# Fitting a minibinder to a helical patch on a bacterial ATP-binding protein

A surface rich in alanine poses an awkward chemical problem. Methyl groups offer neither charges nor hydrogen bonds, so a binder has to rely largely on shape. The site on this bacterial ATP-binding protein mixed alanines with larger hydrophobic side chains and a few polar ones, mostly on helices.

The design was a 68-residue minibinder with two helices. Every structure and every effect on binding described here was predicted by a computer model, and none was measured.

Target sequence: MEESLSRTLPKVEEREEEQQQGQNLKKLAIIMRGLPGSGKSRWVDEFIGSQTLEVAMSIRSKGYFSTDSLFYVGDEYRFDTKRLAEFHQRNLSGFIHALSVSQPLVICDNTNMAYWELMAYEAAAKALGYQVRMVLMGEPRDPDHQVVCAKRNNHNVPLAQIQRMAKQFEAC

Starting binder: SYFERPSRAENERFLARLLKLLREAGDDPEAHRRVMRALRRWWRRQQEIDEELDREYERRLRRRRRRR

The predicted pose of the binder on its target:
């Protein structure tokens, strides 16, 4: 029994070029979606940790964008409602800058329940030639998931707030 | 006053046109700043709409409780 393995038409020289070009062919933008406490940050940490050390360091220093990260002073989270709009603008601007300088892999790590919250990130990535991958953590509309998120989130976001965010969820 | 968010498609078209200008700007810092300013205005407008919808929802809940 001999199946058509010889019908595969690999080209040795083109394979080497395709392999090298494939490693650099498509820039990637990852847009995370999920309630607070849904596991977005753990997923991102595991994803970055699965890369080579050089790539992981590049992503962490130049390719990771979370509006929440801007509220930290050292290890202390200092939320300030009056600066929320400013920090969202900084996060978006940093993300767009990373795209503009051809950072190979960029990540927007926000809750992104309502579609308008992610639209500018998606549009910018597409306009600048990036493949966009959206990663949804959990099931935002599931009440049991919402309860878990309320218990696990790192910023003491109460269940009522989690439920309000969940109501904003729009599937892509 | 009455707040409505533009449709998803309207926002997508606006952002696509705006961010095409970013691609076309290349290294021109003035063009880049103009695009970023327009994005900030768009974002702020979406936030304002969302905040007003939340306030309207809360007002309706309080009215329902008072009607008992």
């Amino acid at each position: 029994m001999e199946e058509s393995l010889s019908r595969t038409l690999p080209k040795v020289e083109e394979r080497e070029e395709e392999q090298q070009q494939g490693q650099n062919l498509k820039k990637l933008a990852i847009i995370m979606r999920g309630l607070p406490g849904s596991g977005k940050s753990r997923w991102v940490d595991e994803f970055i940790g699965s890369q080579t050390l050089e790539v992981a360091m590049s992503i962490r220093s130049k390719g990771y964008f979370s509006t929440d990260s801007l509220f930290y002073v050292g290890d202390e989270y200092r939320f300030d409602t009056k600066r929320l709009a400013e920090f969202h603008q900084r996060n978006l601007s940093g993300f767009i800058h990373a795209l503009s300088v051809s950072q190979p892999l960029v990540i927007c790590d926000n809750t992104n329940m309502a579609y308008w919250e992610l639209m500018a990130y998606e549009a910018a990535a597409k306009a600048l030639g990036y493949q966009v991958r959206m990663v949804l953590m959990g099931e935002p509309r599931d009440p049991d998931h919402q309860v878990v998120c309320a218990k696990r989130n790192n910023h003491n976001v109460p269940l009522a707030q989690i439920q309000r965010m969940a109501k904003q969820f729009e599937a892509c | 006053s009455y707040f409505e968010r533009p449709s998803r498609a309207e926002n997508e078209r606006f952002l696509a046109r705006l961010l095409k200008l970013l691609r076309e700007a290349g290294d021109d810092p003035e063009a880049h700043r103009r695009v970023m300013r327009a994005l900030r205005r768009w974002w702020r407008r979406q936030q304002e709409i969302d905040e007003e919808l939340d306030r309207e929802y809360e007002r309706r809940l309080r009215r329902r409780r008072r009607r008992r």

The binder's first helix lay along the target from Tyr115 to Leu128, while its second covered the target's Trp116 and the stretch from Ala85 to Ile96. Each mutant was made from the best binder so far, called the parent, and compared with it.

## 1. Gln47Tyr

Gln47, on the binder's second helix, touched the target's Ala85 and Trp116. With tyrosine there, the mutant ranked about the same, and the parent was kept. The ring reached target Leu84 and Ala85 but left Trp116. Other contacts came and went too, so gains and losses may have cancelled.

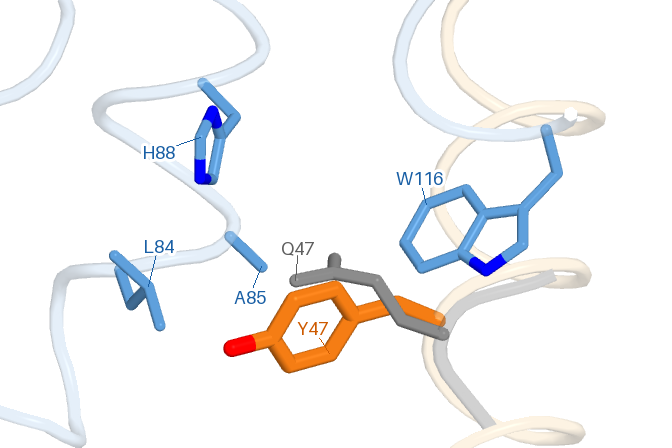
Gln47Tyr, with the old side chain in gray, the new one in orange, and target Leu84, Ala85, His88 and Trp116 in blue. Here and below, any dashes link polar atoms that lie close in one sampled model; the text counts only contacts that most of the models share.

## 2. Glu12Phe

On the first helix, Glu12 hydrogen-bonded to the target's Tyr115 and rested against its Met119. Phenylalanine left the ranking essentially unchanged and was not adopted. The binder took a different pose, with the new ring against target Leu92, so the tie said little about the original hydrogen bond's value.

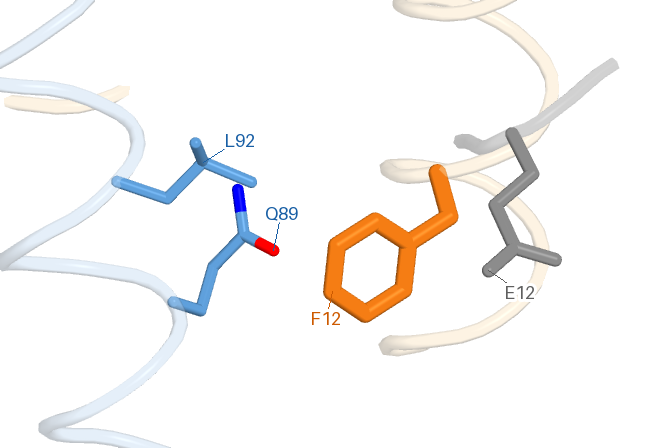
Glu12Phe near target Gln89 and Leu92, with the two binders superposed.

## 3. Leu19Trp

Leu19, further along the first helix, covered the target's Ala123 and Ala124. The tryptophan mutant ranked far worse. The model could no longer place the binder reliably, perhaps because the double ring was too bulky for the space over those alanines.

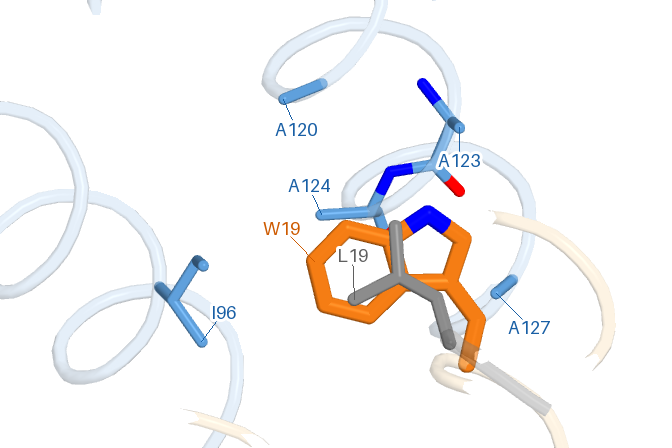
Leu19Trp among target Ile96, Ala120, Ala123, Ala124 and Ala127.

## 4. Arg23Ile

The first helix's Arg23 donated a hydrogen bond to the backbone of target Ala127 and lay against Leu128. Isoleucine ranked far worse, leaving the pose uncertain. A short hydrocarbon has neither arginine's reach nor its donor groups, and either loss could have mattered.

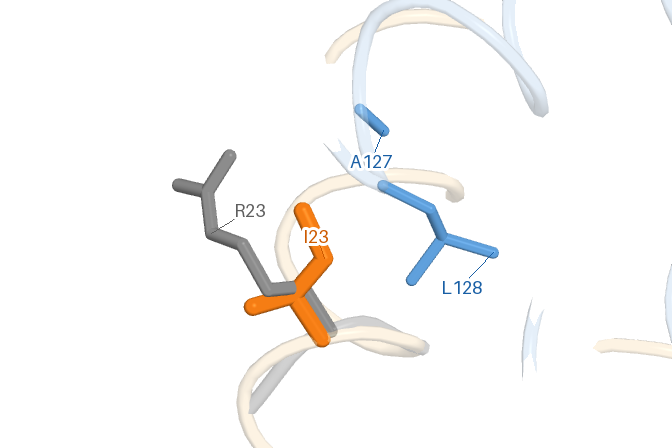
Arg23Ile beside target Ala127 and Leu128, with the mutant laid onto the parent's pose.

## 5. Gln46Val

Gln46 was among the second-helix residues surrounding the target's Trp116. Shortening it to valine made the design rank far worse. The binder shifted, bringing Val46 to target Ser93, and its first helix lost contacts with target Tyr115, Met119 and Ala127. Glutamine's length may have helped hold the helices in register.

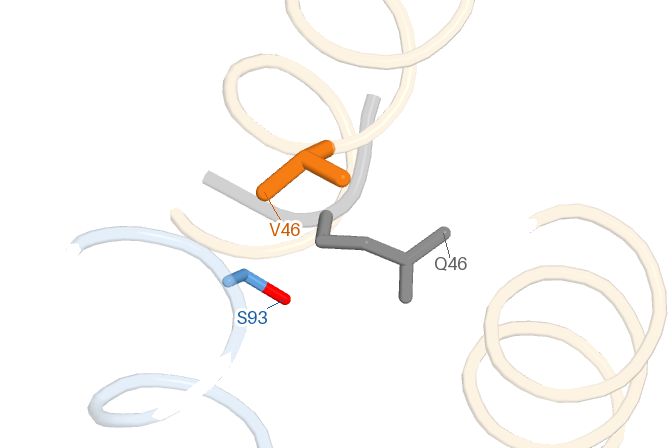
Gln46Val and target Ser93, with the two binders superposed.

## 6. Leu15Lys

Leu15, in the middle of the first helix, leaned on the target's Met119. With lysine in its place, the mutant ranked far worse. No dependable pose emerged, plausibly because burying a charge against a hydrophobic surface is costly.

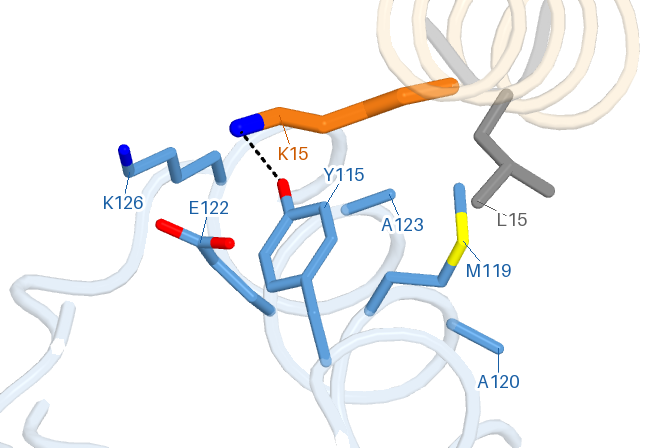
Leu15Lys with target residues including Met119, Ala120, Glu122, Ala123 and Lys126.

## 7. Arg8Tyr

Early in the first helix, Arg8 lay against the target's Tyr115. The tyrosine mutant ranked far worse, and its placement was doubtful. Arginine can offer an aromatic ring a positive charge on a flexible arm, an arrangement that a stiff, neutral tyrosine probably could not reproduce.

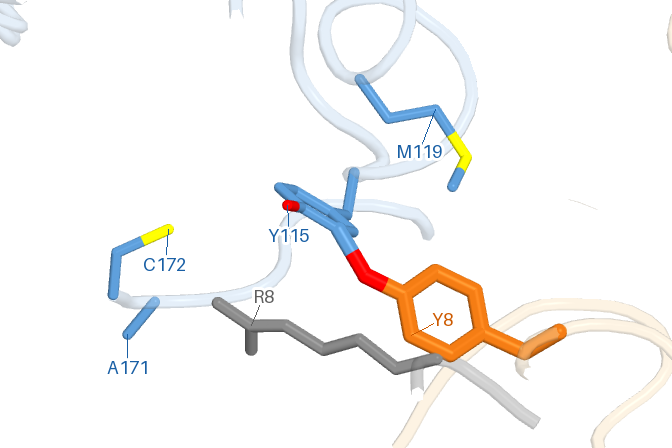
Arg8Tyr near target Tyr115, Met119, Ala171 and Cys172.

## 8. Trp43Ile

From the second helix, Trp43 bridged the target's His88, Gln89 and Leu92 on one side and its Trp116, Glu117 and Tyr121 on the other. Isoleucine ranked far worse. The model found no convincing arrangement, suggesting that a small aliphatic group could not stand in for a broad ring.

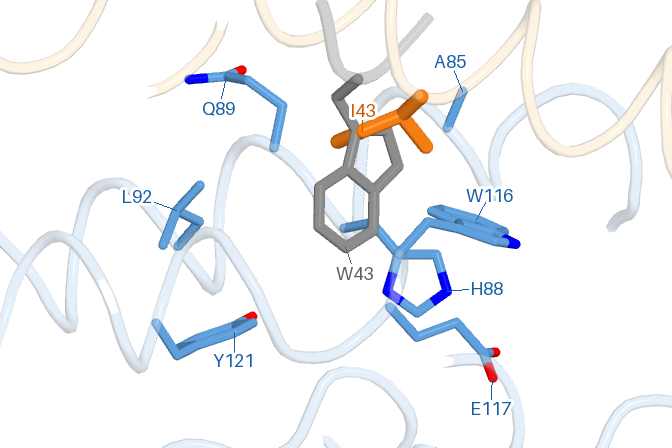
Trp43Ile amid target Ala85, His88, Gln89, Leu92, Trp116, Glu117 and Tyr121.

## 9. Leu22Val

Leu22, on the first helix, only grazed the target's Ile96 and Leu128. Valine ranked far worse and gave no trustworthy pose. Such slight contacts did not explain the drop. Leucine may have supported the binder's own fold, since valine is smaller and less suited to helices.

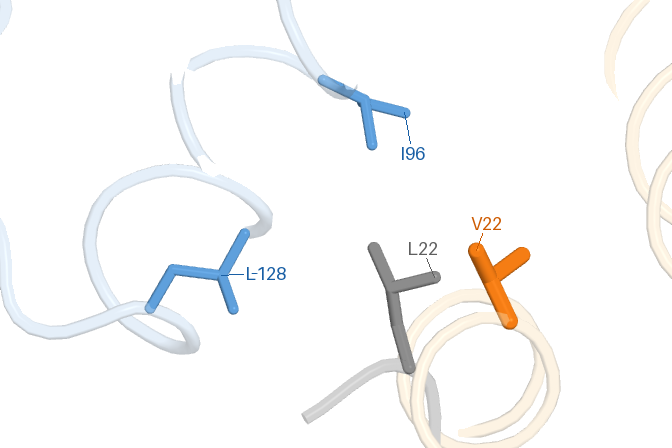
Leu22Val beside target Ile96 and Leu128.

## 10. Gln46Ile

Here isoleucine replaced the binder's Gln46, which touched target Trp116. The mutant ranked far worse and could not be placed with confidence. Isoleucine and valine both branch next to the backbone, so their shared result may reflect a shape that suited neither the helix nor the approach to Trp116.

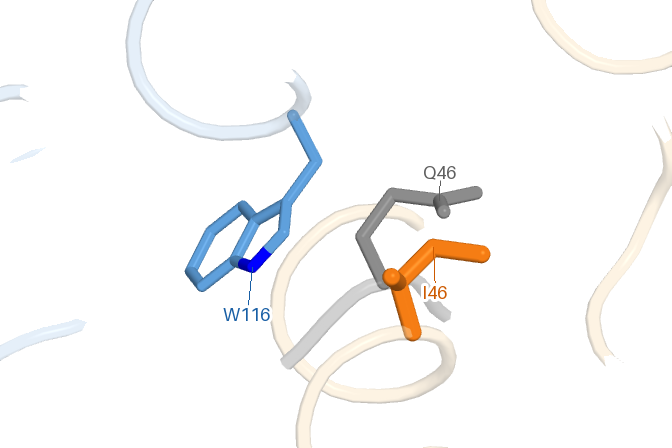
Gln46Ile next to target Trp116.

## 11. Leu19Phe

The binder's Leu19, lying over target Ala123 and Ala124, was changed to phenylalanine. This mutant ranked better and became the parent. The ring kept those alanines and added target Ile96 and Ala120, although binder Gln47 lost touch with target Ala85. Phenylalanine apparently filled room that leucine left empty, without tryptophan's excess bulk.

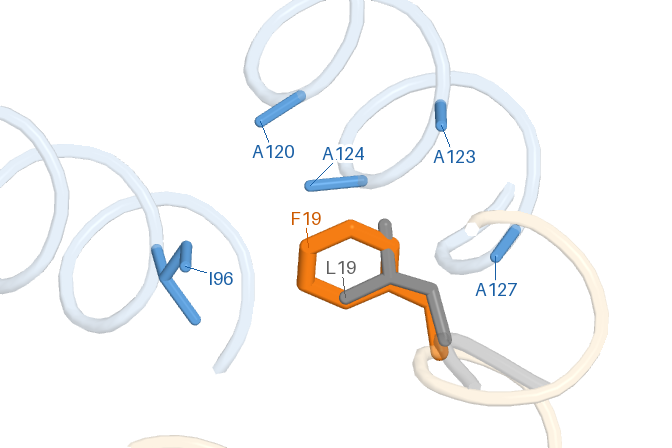
Leu19Phe among target Ile96, Ala120, Ala123, Ala124 and Ala127.

## 12. Leu15Met

In the new parent, Leu15 met the target's Met119 and Ala123. Methionine ranked worse. It kept those contacts and reached target Ala120, but a hydrogen bond between binder Arg8 and target Tyr115 disappeared. The longer chain may have nudged the helix from its preferred seat.

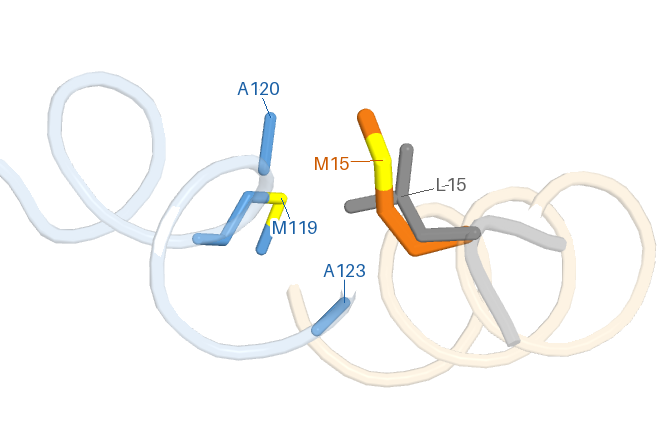
Leu15Met against target Met119, Ala120 and Ala123.

## 13. Leu15Val

The same leucine, against target Met119 and Ala123, was next replaced by valine. The design ranked far worse, with no reliable pose. Valine was probably too short or too unfavorable in a helix. Taken with lysine and methionine, it pointed to a need for leucine's shape as well as its hydrophobicity.

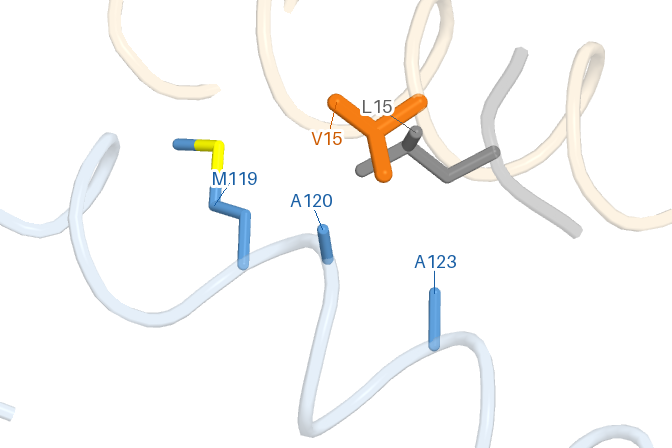
Leu15Val facing target Met119, Ala120 and Ala123.

## 14. Leu39Val

Leu39, on the second helix, rested on the target's Leu92. The valine mutant ranked level with the parent, which stayed in place. Val39 only brushed Leu92, so close packing there seemed to contribute little.

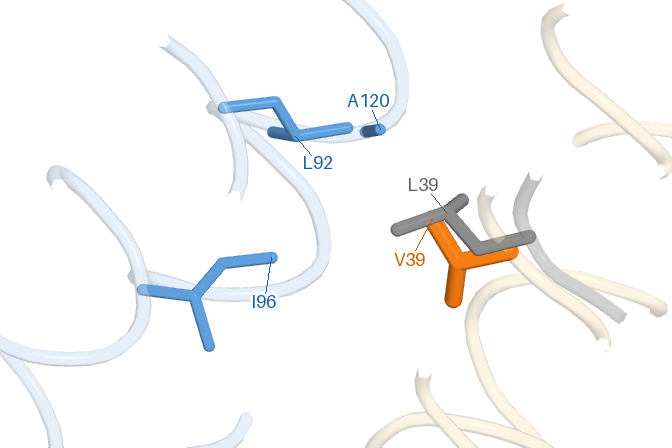
Leu39Val near target Leu92, Ile96 and Ala120.

## 15. Trp43Phe

In this parent, Trp43 contacted the target's His88, Gln89 and Trp116. Phenylalanine ranked worse. It retained those partners and added target Leu92. Elsewhere, binder Phe19 reached target Ala127 and binder Gln47 regained Ala85, while binder Arg23 left Leu128. The contacts alone did not explain the decline, but a smaller ring may have filled the space less fully than tryptophan, though better than isoleucine.

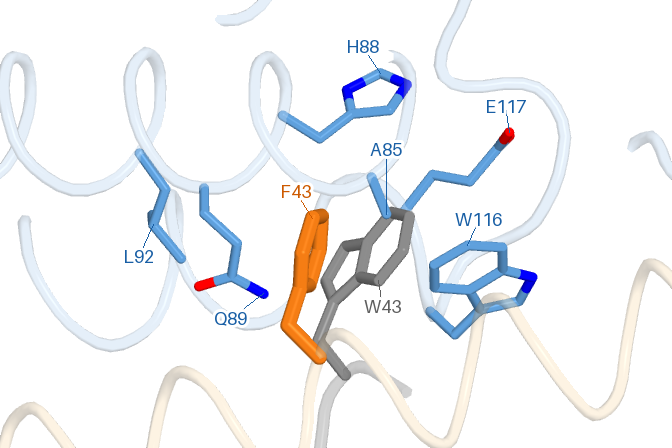
Trp43Phe amid target Ala85, His88, Gln89, Leu92, Trp116 and Glu117.

## 16. Phe19Tyr

The binder's Phe19 covered target Ile96, Ala120, Ala123 and Ala124. Adding a hydroxyl to make tyrosine left the design ranking worse. Tyr19 kept those contacts, reached target Ala127 and hydrogen-bonded to the backbone of Ala120. That bond may not have repaid the cost of fitting a polar group into a snug, oily space.

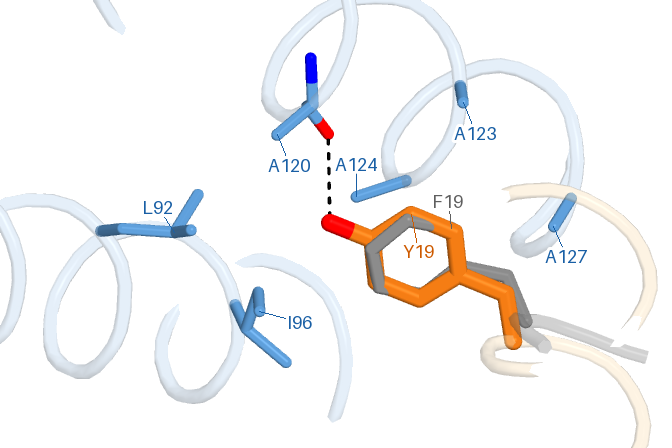
Phe19Tyr with target Leu92, Ile96, Ala120, Ala123, Ala124 and Ala127.

## 17. Phe19Ile

Isoleucine was then put in place of Phe19, over target Ile96 and the neighboring alanines. It ranked far worse. Ile19 touched only target Ala124 and Ala127, and binder Arg8 lost its hydrogen bond to target Tyr115. The compact side chain seemed unable to span the patch as the ring had.

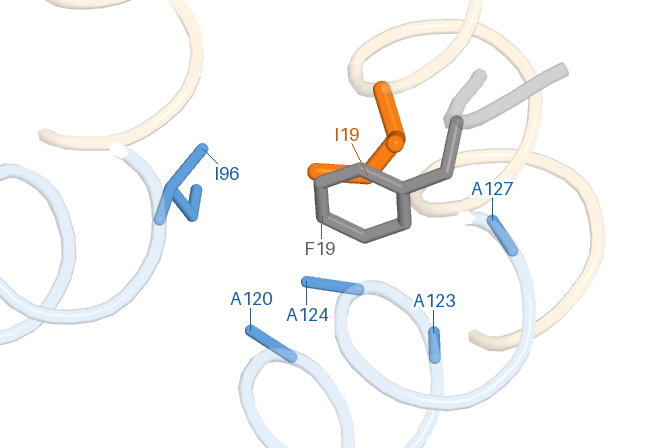
Phe19Ile among target Ile96, Ala120, Ala123, Ala124 and Ala127.

## 18. Gln47Glu

The parent's Gln47 touched target Trp116, and glutamate gave it a negative charge with little change of shape. The mutant ranked better and became the parent. Glu47 still touched just Trp116, so the contacts offered no explanation. One possibility is that the charge steadied the binder's arginine-rich second helix.

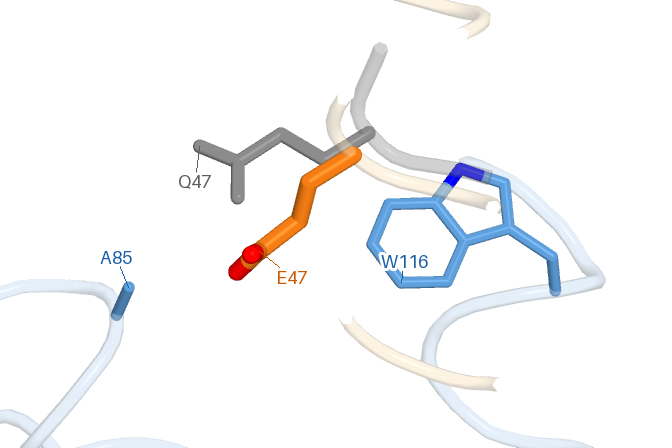
Gln47Glu beside target Ala85 and Trp116.

## 19. Glu4Lys

Glu4, in the binder's opening loop, made no consistent contact with the target. Reversing its charge with lysine left the ranking about the same, and the mutation was not kept. Lys4 found no lasting partner either, as might be expected outside the interface.

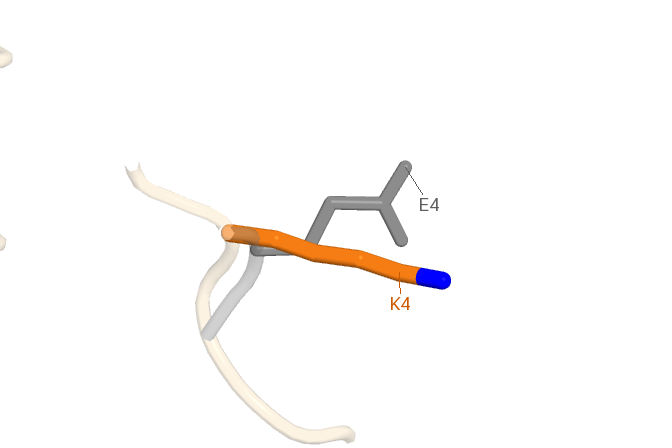
Glu4Lys, with no target residue close enough to be drawn.

## The resulting design

The best design carried Leu19Phe/Gln47Glu. It ranked better than the starting binder, and its interface was predicted with confidence.

Final binder: SYFERPSRAENERFLARLFKLLREAGDDPEAHRRVMRALRRWWRRQEEIDEELDREYERRLRRRRRRR

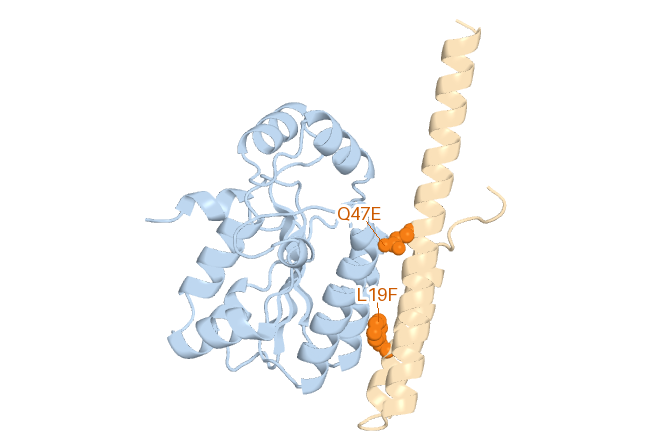
The whole complex, with the target in pale blue, the binder in pale orange and the Leu19Phe/Gln47Glu side chains as orange spheres.

## What this target wants from a binder

The predictions favored closely sized hydrophobic side chains at the center of the interface. Binder position 19 did best with phenylalanine, spread across target Ile96, Ala120, Ala123 and Ala124. Position 15 preferred leucine against target Met119, and position 43 preferred tryptophan between the target helices bearing His88 and Trp116.

Around that center, they favored long polar side chains: binder Arg8 at target Tyr115, binder Arg23 at the backbone of target Ala127, and binder Gln46 and Glu47 at target Trp116. The binder's Arg5 and Asp50 also met Trp116, though neither was varied. Binder Leu22 was worth keeping despite its slight contact, whereas positions 4 and 39 each tolerated the mutation tried, and position 12 did so with a change of pose.

The predictions argued against valine or isoleucine wherever they were tried at binder positions 15, 19, 22, 23, 43 and 46, against lysine or methionine at 15, and against a hydroxyl or a larger ring at 19. Extra contacts did not ensure a better ranking. Over these alanines, the favored choice was a flat, nonpolar ring just large enough to cover them.